# Mutating a nanobody against a bacterial HD domain-containing protein

The target is a bacterial HD domain-containing protein, or possibly one domain of it. The binder is a 114-residue nanobody (VHH).

Target sequence: MNKILLVQSKLLNKINQYKHTAERDYPIEWEKIHMVSCAKIGLLLAAKRNIEPEMAAIACSLHDYGRIVTGKQAYHAVNGYEPVKEFLAEIGLFTNDEIEKLAQAVKNHSNKHVVGTPLEEIVKDADVLDCYQYGDELERPEQRERLKKVIAELGYSELS

Starting binder sequence: QVQLVESGGGLVQAGGSLRLSCAASGSISDGAVLGWYRQAPGKQRELVAAIIGGITILYADSVKGRFTLSRDNAKNTVYLQMNSLKPEDTAVYYCNVDDILNYWGQGTQVTVSS

The predicted pose of the binder on its target:
């Protein structure tokens, strides 16, 4: 669990290098909120699925790294692959295999219609739920299908 | 700006001890990550130990139980106590402050002879 705090602390410092401008597609405050909130959902999913929770939370924290460093939503998943590998290497805590797994989860997280590795599926599912709970209407059918399953899995449904 | 000055490196026999110091000039925020990295010739730089948010300490597995990281806030100084040193600990040791900006010291050589 201390690795999660280290990665998130260094990521917050990275985000704080940027200023909010009209050229950014999302506010820097959203980048901070989304990375922490998504990581918490990732931890819950990892517990339910018996997946290593530290890697899940780290992947969720980093999934939008491409948008963080470029300011652009377009191609942000693919654009995150190389920069997130550099970021993880600089932290000095991860094997090359771990860096590759995390970077693949970042790269592939927008492909909500594809079933990836267990780690990749956590990131996709956590991302969908986090965006939904902050008001995203989830325009694509595959996003809504994931949402339904994740809500059921976590018992997130509203009780009446 | 923050400037970092390492000291305390040197040559020591295996099983010995050294204490590294990193004196920081300038202001460091409460959210900064402070720590020590090391780099042996031909190897990647690796984390040795870090203080996260002023309270949580993380050690690399290779040094856990042998190295102790501490901070003196009044002196704005970070210490690395290295006990039971091994030849594999031979490296240049760098102090790092990761704040809004990322600051590095010049490095101090630690050489552990067998």

Numbering runs sequentially along each chain and follows no antibody scheme. The target site includes the N-terminal residues M1 and N2, a helical face bearing L5, L6, S9, K10, N13, N16 and Q17, and a patch around E90, I91 and G92.

All structures and effects on binding are computed, not measured. Each candidate is made from, and compared with, the best design so far, called the parent sequence.

## V33Q and D98T

With V33Q and D98T, predicted binding comes out much weaker than for the parent sequence. Originally, V33 in CDR1 rests against target L6, while D98 in CDR3 forms a salt bridge with target K10 and hydrogen bonds with N13. The candidate cannot be placed reliably, but losing both a nonpolar contact and a charge pair is a plausible cause.

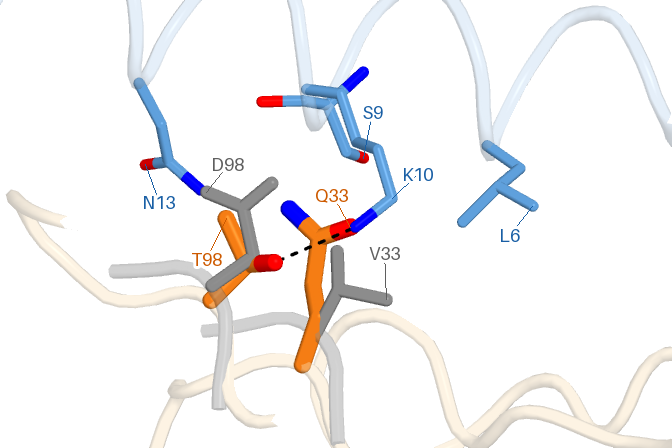
V33Q and D98T beside target L6, K10 and N13, with old side chains gray, new ones orange and target residues blue. In every panel, a dashed line is a polar contact in that particular model; the discussion ignores those that don't recur across predictions.

## D98K and D99Y

Consider D98K and D99Y: predicted affinity is greatly lowered. Lysine puts a positive charge where aspartate pairs with target K10, and tyrosine replaces a CDR3 neighbor that only grazes target N13. Repulsion may contribute, though the model is too uncertain to show new contacts.

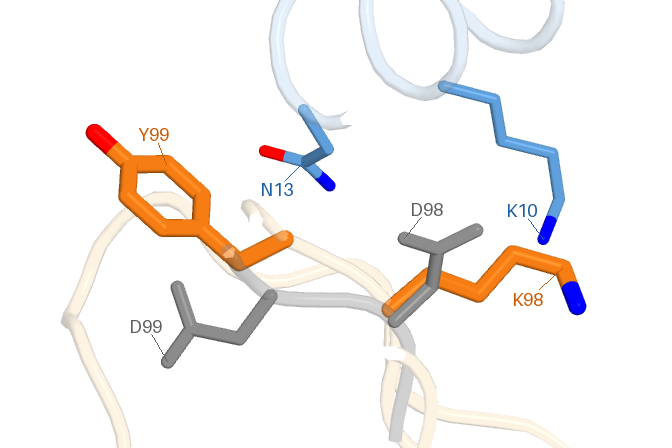
D98K and D99Y, overlaid on the parent's pose, near target K10 and N13.

## T56S, L58G and I100Q

After T56S, L58G and I100Q, the computed affinity is higher, and this candidate becomes the parent sequence. In CDR3, Q100 keeps the backbone hydrogen bond to target Q17 and adds contact with N16. A glutamine amide plausibly suits this polar end of the helix.

Both CDR2 side chains shrink. S56 retains only slight contact with target L5, and G58 gives up leucine's contacts with target N2, K3 and L93, just brushing M1. Meanwhile, binder L47 gains contact with target M1, and binder I55 with target L5. The gain cannot be assigned to any one mutation.

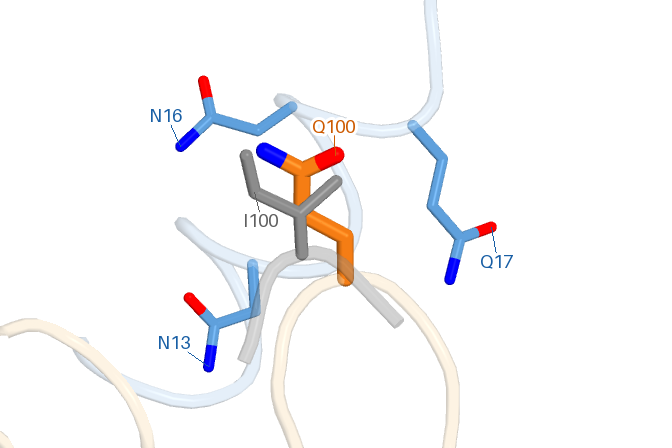
I100Q with target N13, N16 and Q17.

## I55H, D98H and L101N

Modelled binding strength for the I55H, D98H and L101N candidate seems far lower than for the parent sequence. H98 still hydrogen bonds with target K10 and N13, but the salt bridge is gone, suggesting that hydrogen bonding is no substitute for charge. H55 also loses isoleucine's contact with target L5, and N101 loses leucine's faint contact with target Q17.

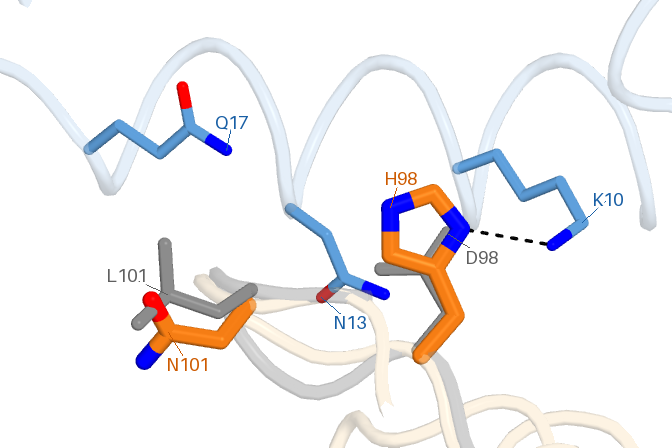
D98H and L101N with target K10, N13 and Q17.

## A32H, I52H and G58V

Introduced into the binder, A32H, I52H and G58V give a predicted affinity that is severely compromised. I52 in CDR2 normally lies against target L5 and L6, a hydrophobic surface that probably suits histidine less well. The other mutations add bulk near target N13 and M1. No dependable bound structure emerges to distinguish these effects.

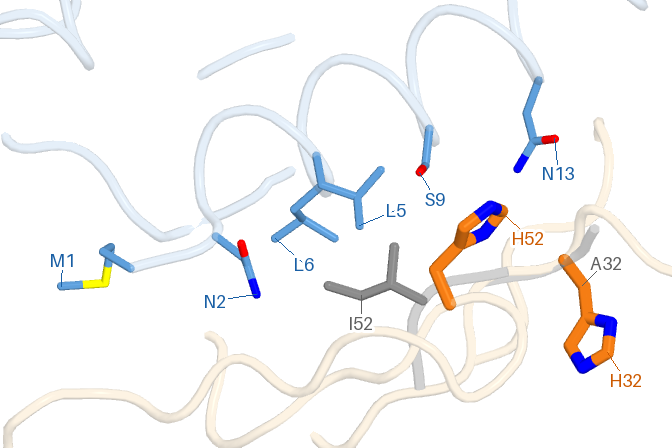
I52H and A32H with target L5, L6, S9 and N13.

## A32Y and D98Y

With A32Y and D98Y, computed binding comes out much weaker than for the parent sequence. Aromatic rings replace both a small CDR1 residue near target N13 and the acidic partner of target K10. Crowding and lost charge are reasonable suspects, although the new contacts are unresolved.

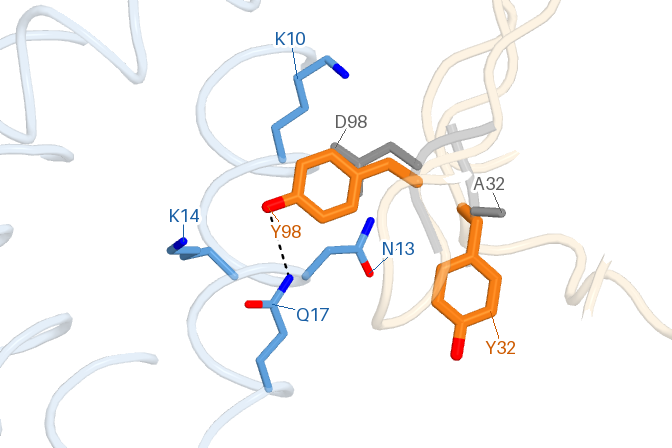
D98Y and A32Y with target K10, N13, K14 and Q17.

## G31T, V33E and Q100S

Consider G31T, V33E and Q100S. Relative to the parent sequence, expected affinity is sharply lowered. In this parent, V33 lies against target K10, whereas E33 hydrogen bonds to target S9 and forms no salt bridge. T31 loses a marginal contact with target N13, and S100 keeps the backbone bond to target Q17 but no longer reaches N16.

Elsewhere, binder D98 gains packing against target N13, but framework Y37 loses its hydrogen bond and packing with target I91. The new contacts apparently fail to offset the losses.

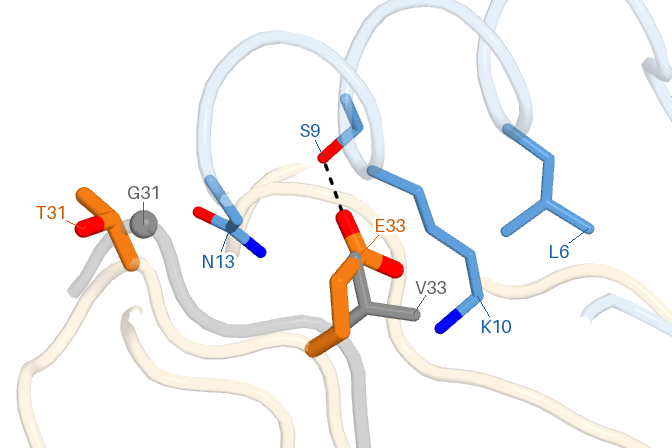
V33E and G31T with target L6, S9, K10 and N13.

## G53L and S56N

After G53L and S56N, the predicted affinity is higher, and both mutations pass into the parent sequence. G53 has no consistent target contact, while L53 settles against target S9. N56 makes fuller contact with target L5 than the shorter serine does. Both CDR2 side chains seem to fill available space along the helix, though their separate contributions are unknown.

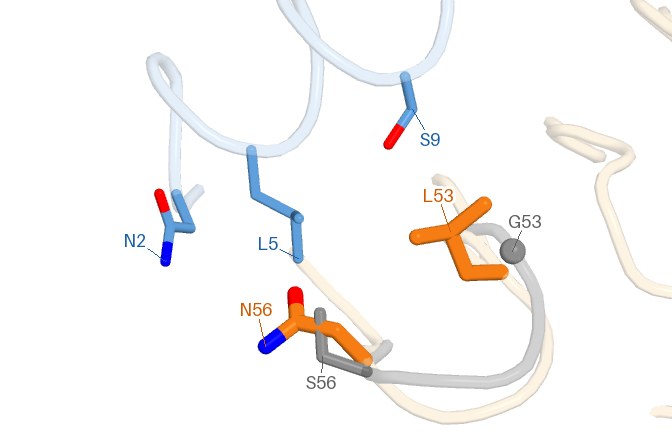
S56N and G53L with target N2, L5 and S9.

## I52L, D98N and D99S

Computed binding strength for the I52L, D98N and D99S candidate seems far below that of the parent sequence. Asparagine resembles aspartate in shape but lacks the charge that pairs with target K10. Leucine alters the branching beside target L5 and L6, and S99 removes another negative charge near target N13. Without a trustworthy pose, any of these could be responsible.

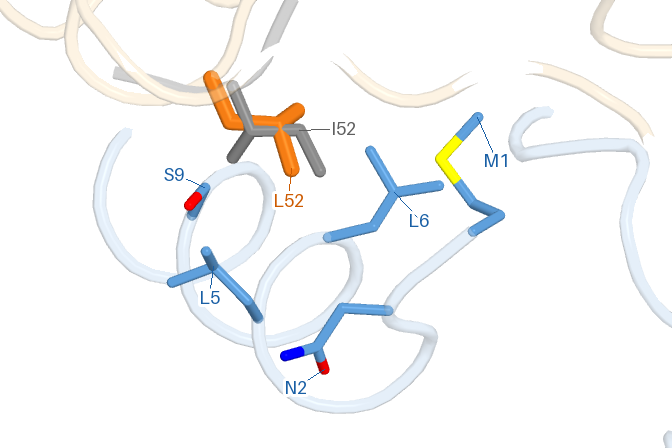
I52L with target M1, N2, L5, L6 and S9.

## G31L and D98E

Introduced together, G31L and D98E give a modelled affinity that is heavily compromised. E98 retains the salt bridge to target K10 and its own backbone's bond to target N13, but loses the other hydrogen bond to N13. L31, like glycine, only skims that residue. Glutamate's extra length may fit poorly, but these modest contact changes do not fully explain so large a drop.

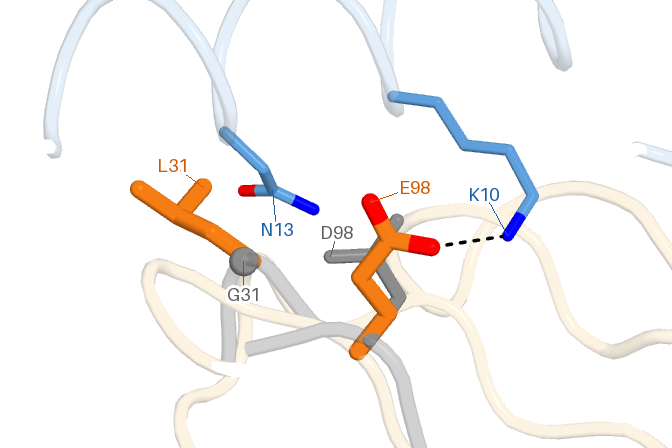
D98E and G31L with target K10 and N13.

## A32H and N96W

With A32H and N96W, predicted binding comes out much weaker than for the parent sequence. H32 loses alanine's light contact with target N13, and W96 in CDR3 engages target K10 as little as asparagine does. Binder V33 also loses contact with K10, and framework L47 loses its backbone hydrogen bond with target G92. The added bulk may shift how the nanobody sits.

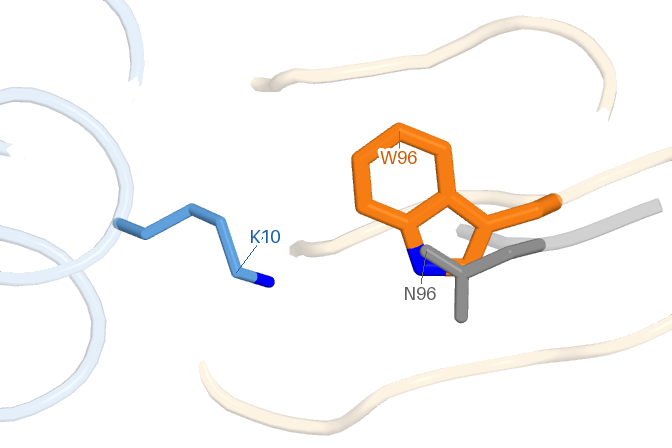
N96W with target K10.

## Y59M, Q100T and N102W

Consider Y59M, Q100T and N102W: computed affinity is greatly lowered. In the parent, Y59 bonds backbone to backbone with target M1, Q100 contacts target N16 and Q17, and N102 lies at the fringe of target K10 and E90. Threonine may be too short or tryptophan too large, but the candidate's placement is too uncertain to tell.

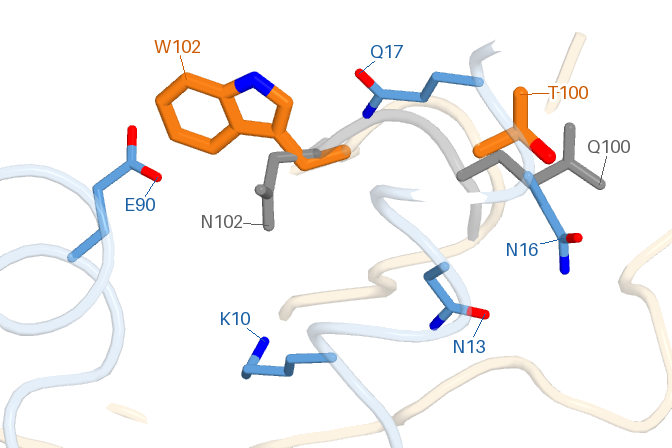
Q100T and N102W with target K10, N16, Q17 and E90.

## V33M, L53P and D98G

After V33M, L53P and D98G, the expected affinity is far lower. The mutations alter two partners of target K10, deleting the acidic side chain entirely, and replace the leucine against target S9. Proline and glycine could also change the loop shapes. The prediction offers no reliable arrangement of the complex.

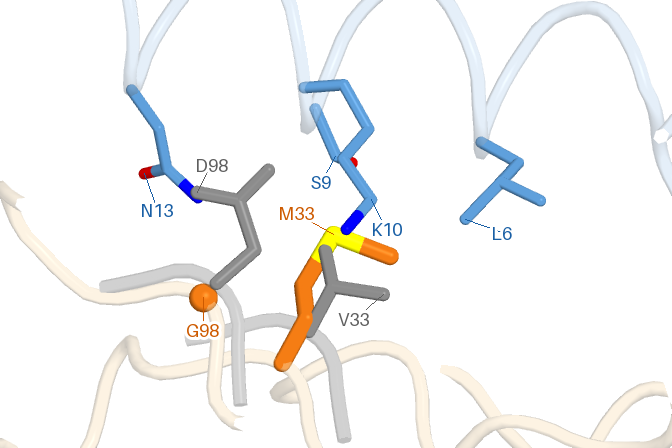
V33M and D98G with target L6, S9, K10 and N13.

## D99K, Q100N and L101I

Predicted binding strength for the D99K, Q100N and L101I candidate seems lower than for the parent sequence. K99 and I101 remain peripheral, near target N13 and Q17 respectively. N100 keeps the backbone bond to Q17 but, one methylene shorter, loses contact with target N16. That lost reach may outweigh a new contact between binder V33 and target L6, although the charge reversal could also matter.

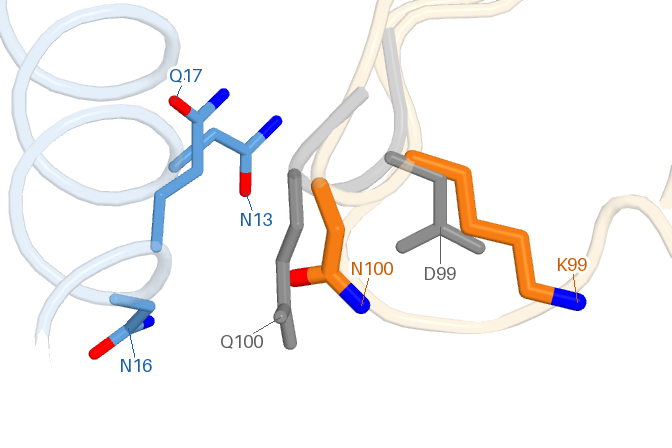
Q100N and D99K with target N13, N16 and Q17.

## V33Q and Y59W

Introduced into the binder, V33Q and Y59W give a computed affinity that is badly compromised, with no credible binding pose. A longer, polar side chain replaces the valine against target K10. Y59 bonds to target M1 through its backbone, so tryptophan would affect that bond only indirectly. Both V33Q candidates fare poorly, hinting that a compact side chain fits better.

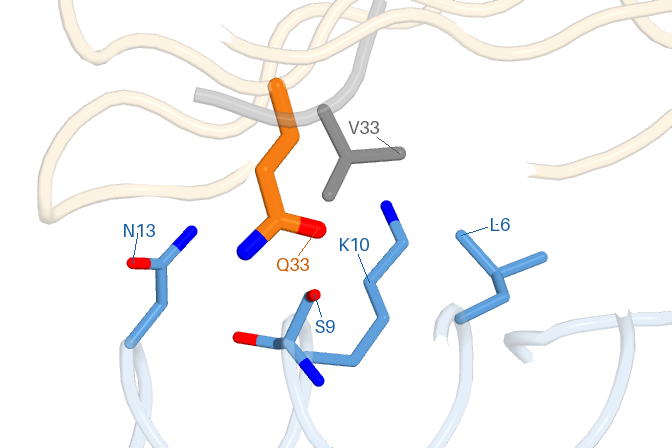
V33Q with target L6, S9, K10 and N13.

## A50G and L53Y

With A50G and L53Y, modelled binding comes out much weaker than for the parent sequence. G50 loses alanine's slight contact with target M1, Y53 hardly engages target S9, and binder N56 loses its packing against target L5. Binder V33 and I52 now meet S9, and binder I57 meets M1, suggesting that the interface rearranges into a poorer fit.

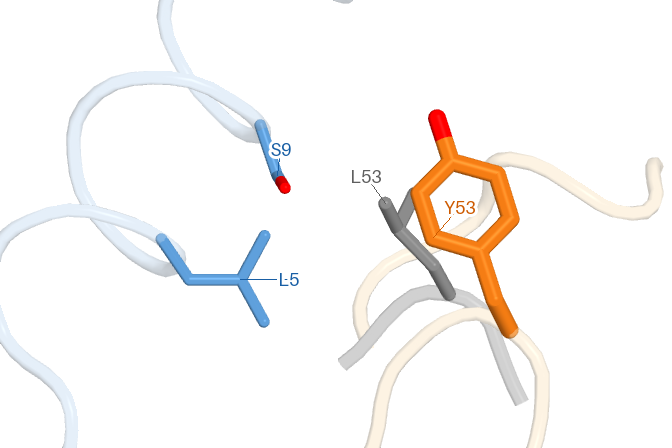
L53Y with target L5 and S9.

## I52L, G58M and D99E

Consider I52L, G58M and D99E. Relative to the parent sequence, predicted affinity is steeply lowered. Leucine reshapes the side chain facing target L5 and L6, methionine adds bulk near target M1, and glutamate lengthens a peripheral residue near target N13. A steric mismatch in CDR2 is possible, but the new contacts cannot be established.

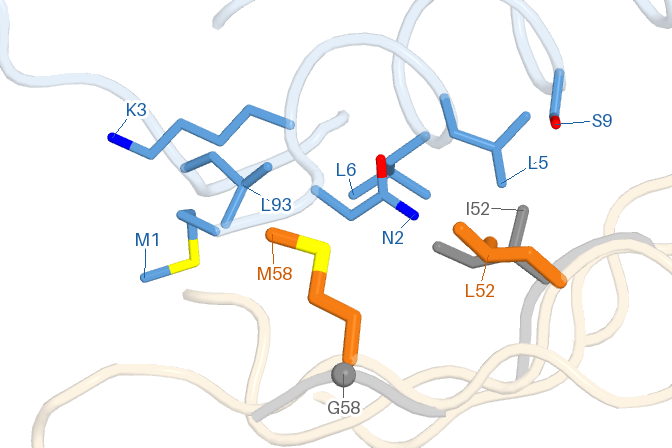
I52L and G58M with target M1, N2, L5, L6 and L93.

## L53Y and G58S

After L53Y and G58S, the computed affinity is lower, so the parent sequence stays. Y53 rests against target S9, as leucine does. S58 contacts target M1 more fully than glycine and hydrogen bonds to the backbone of target N2, while binder L47 gains contact with target L6. These contacts do not explain the decline.

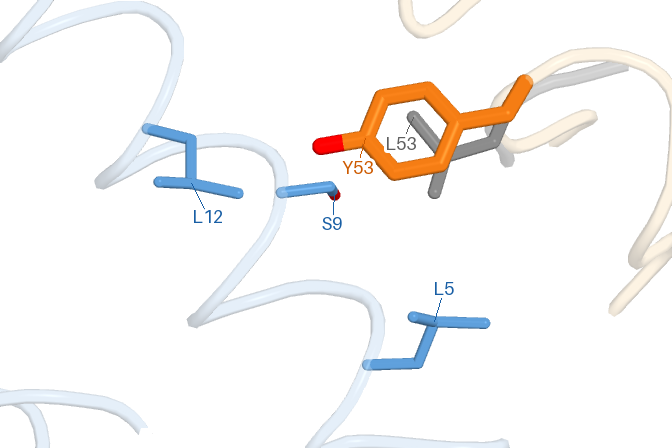
L53Y with target L5, S9 and L12.

## The design with G53L, T56N, L58G and I100Q

The best design overall carries G53L, T56N (by way of serine), L58G and I100Q. Its predicted binding is far stronger than that of the starting binder, and its interface is modelled with moderate confidence.

Final binder sequence: QVQLVESGGGLVQAGGSLRLSCAASGSISDGAVLGWYRQAPGKQRELVAAIILGINIGYADSVKGRFTLSRDNAKNTVYLQMNSLKPEDTAVYYCNVDDQLNYWGQGTQVTVSS

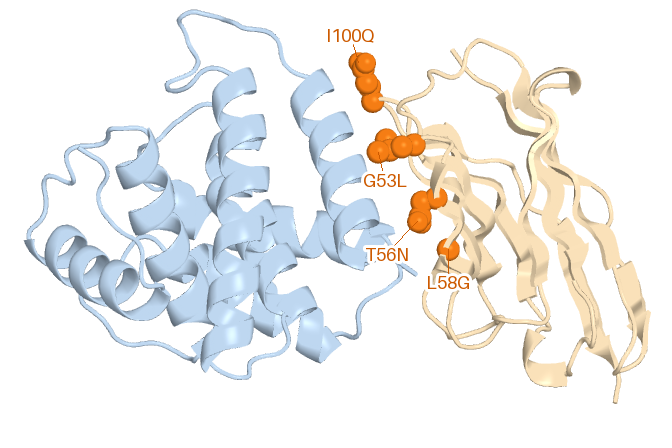
The final complex, with the target pale blue, the binder pale orange and side chains that differ from the start as orange spheres.

## What the target wants from a binder

Every candidate combines mutations, so preferences at single positions are inferences. In CDR3, the predictions favor aspartate at 98, paired with target K10 and hydrogen bonded to N13. Every candidate replacing it fares much worse, even with glutamate. At 100, they favor glutamine, which reaches target N16 where serine and asparagine do not.

Along the helix, they favor aliphatic binder residues: V33 against target K10, I52 against L5 and L6, and L53 against S9. Binder N56 adds contact with L5, and glycine is preferred at 58. Binder Y37, L47 and Y59 complete the interface by hydrogen bonding to the target backbone at I91, G92 and M1, respectively.

The predictions discourage removing the charge at binder position 98, replacing the beta-branched residues at 33 and 52, placing tyrosine or proline at 53, and adding bulk at 31, 32, 58 or 96.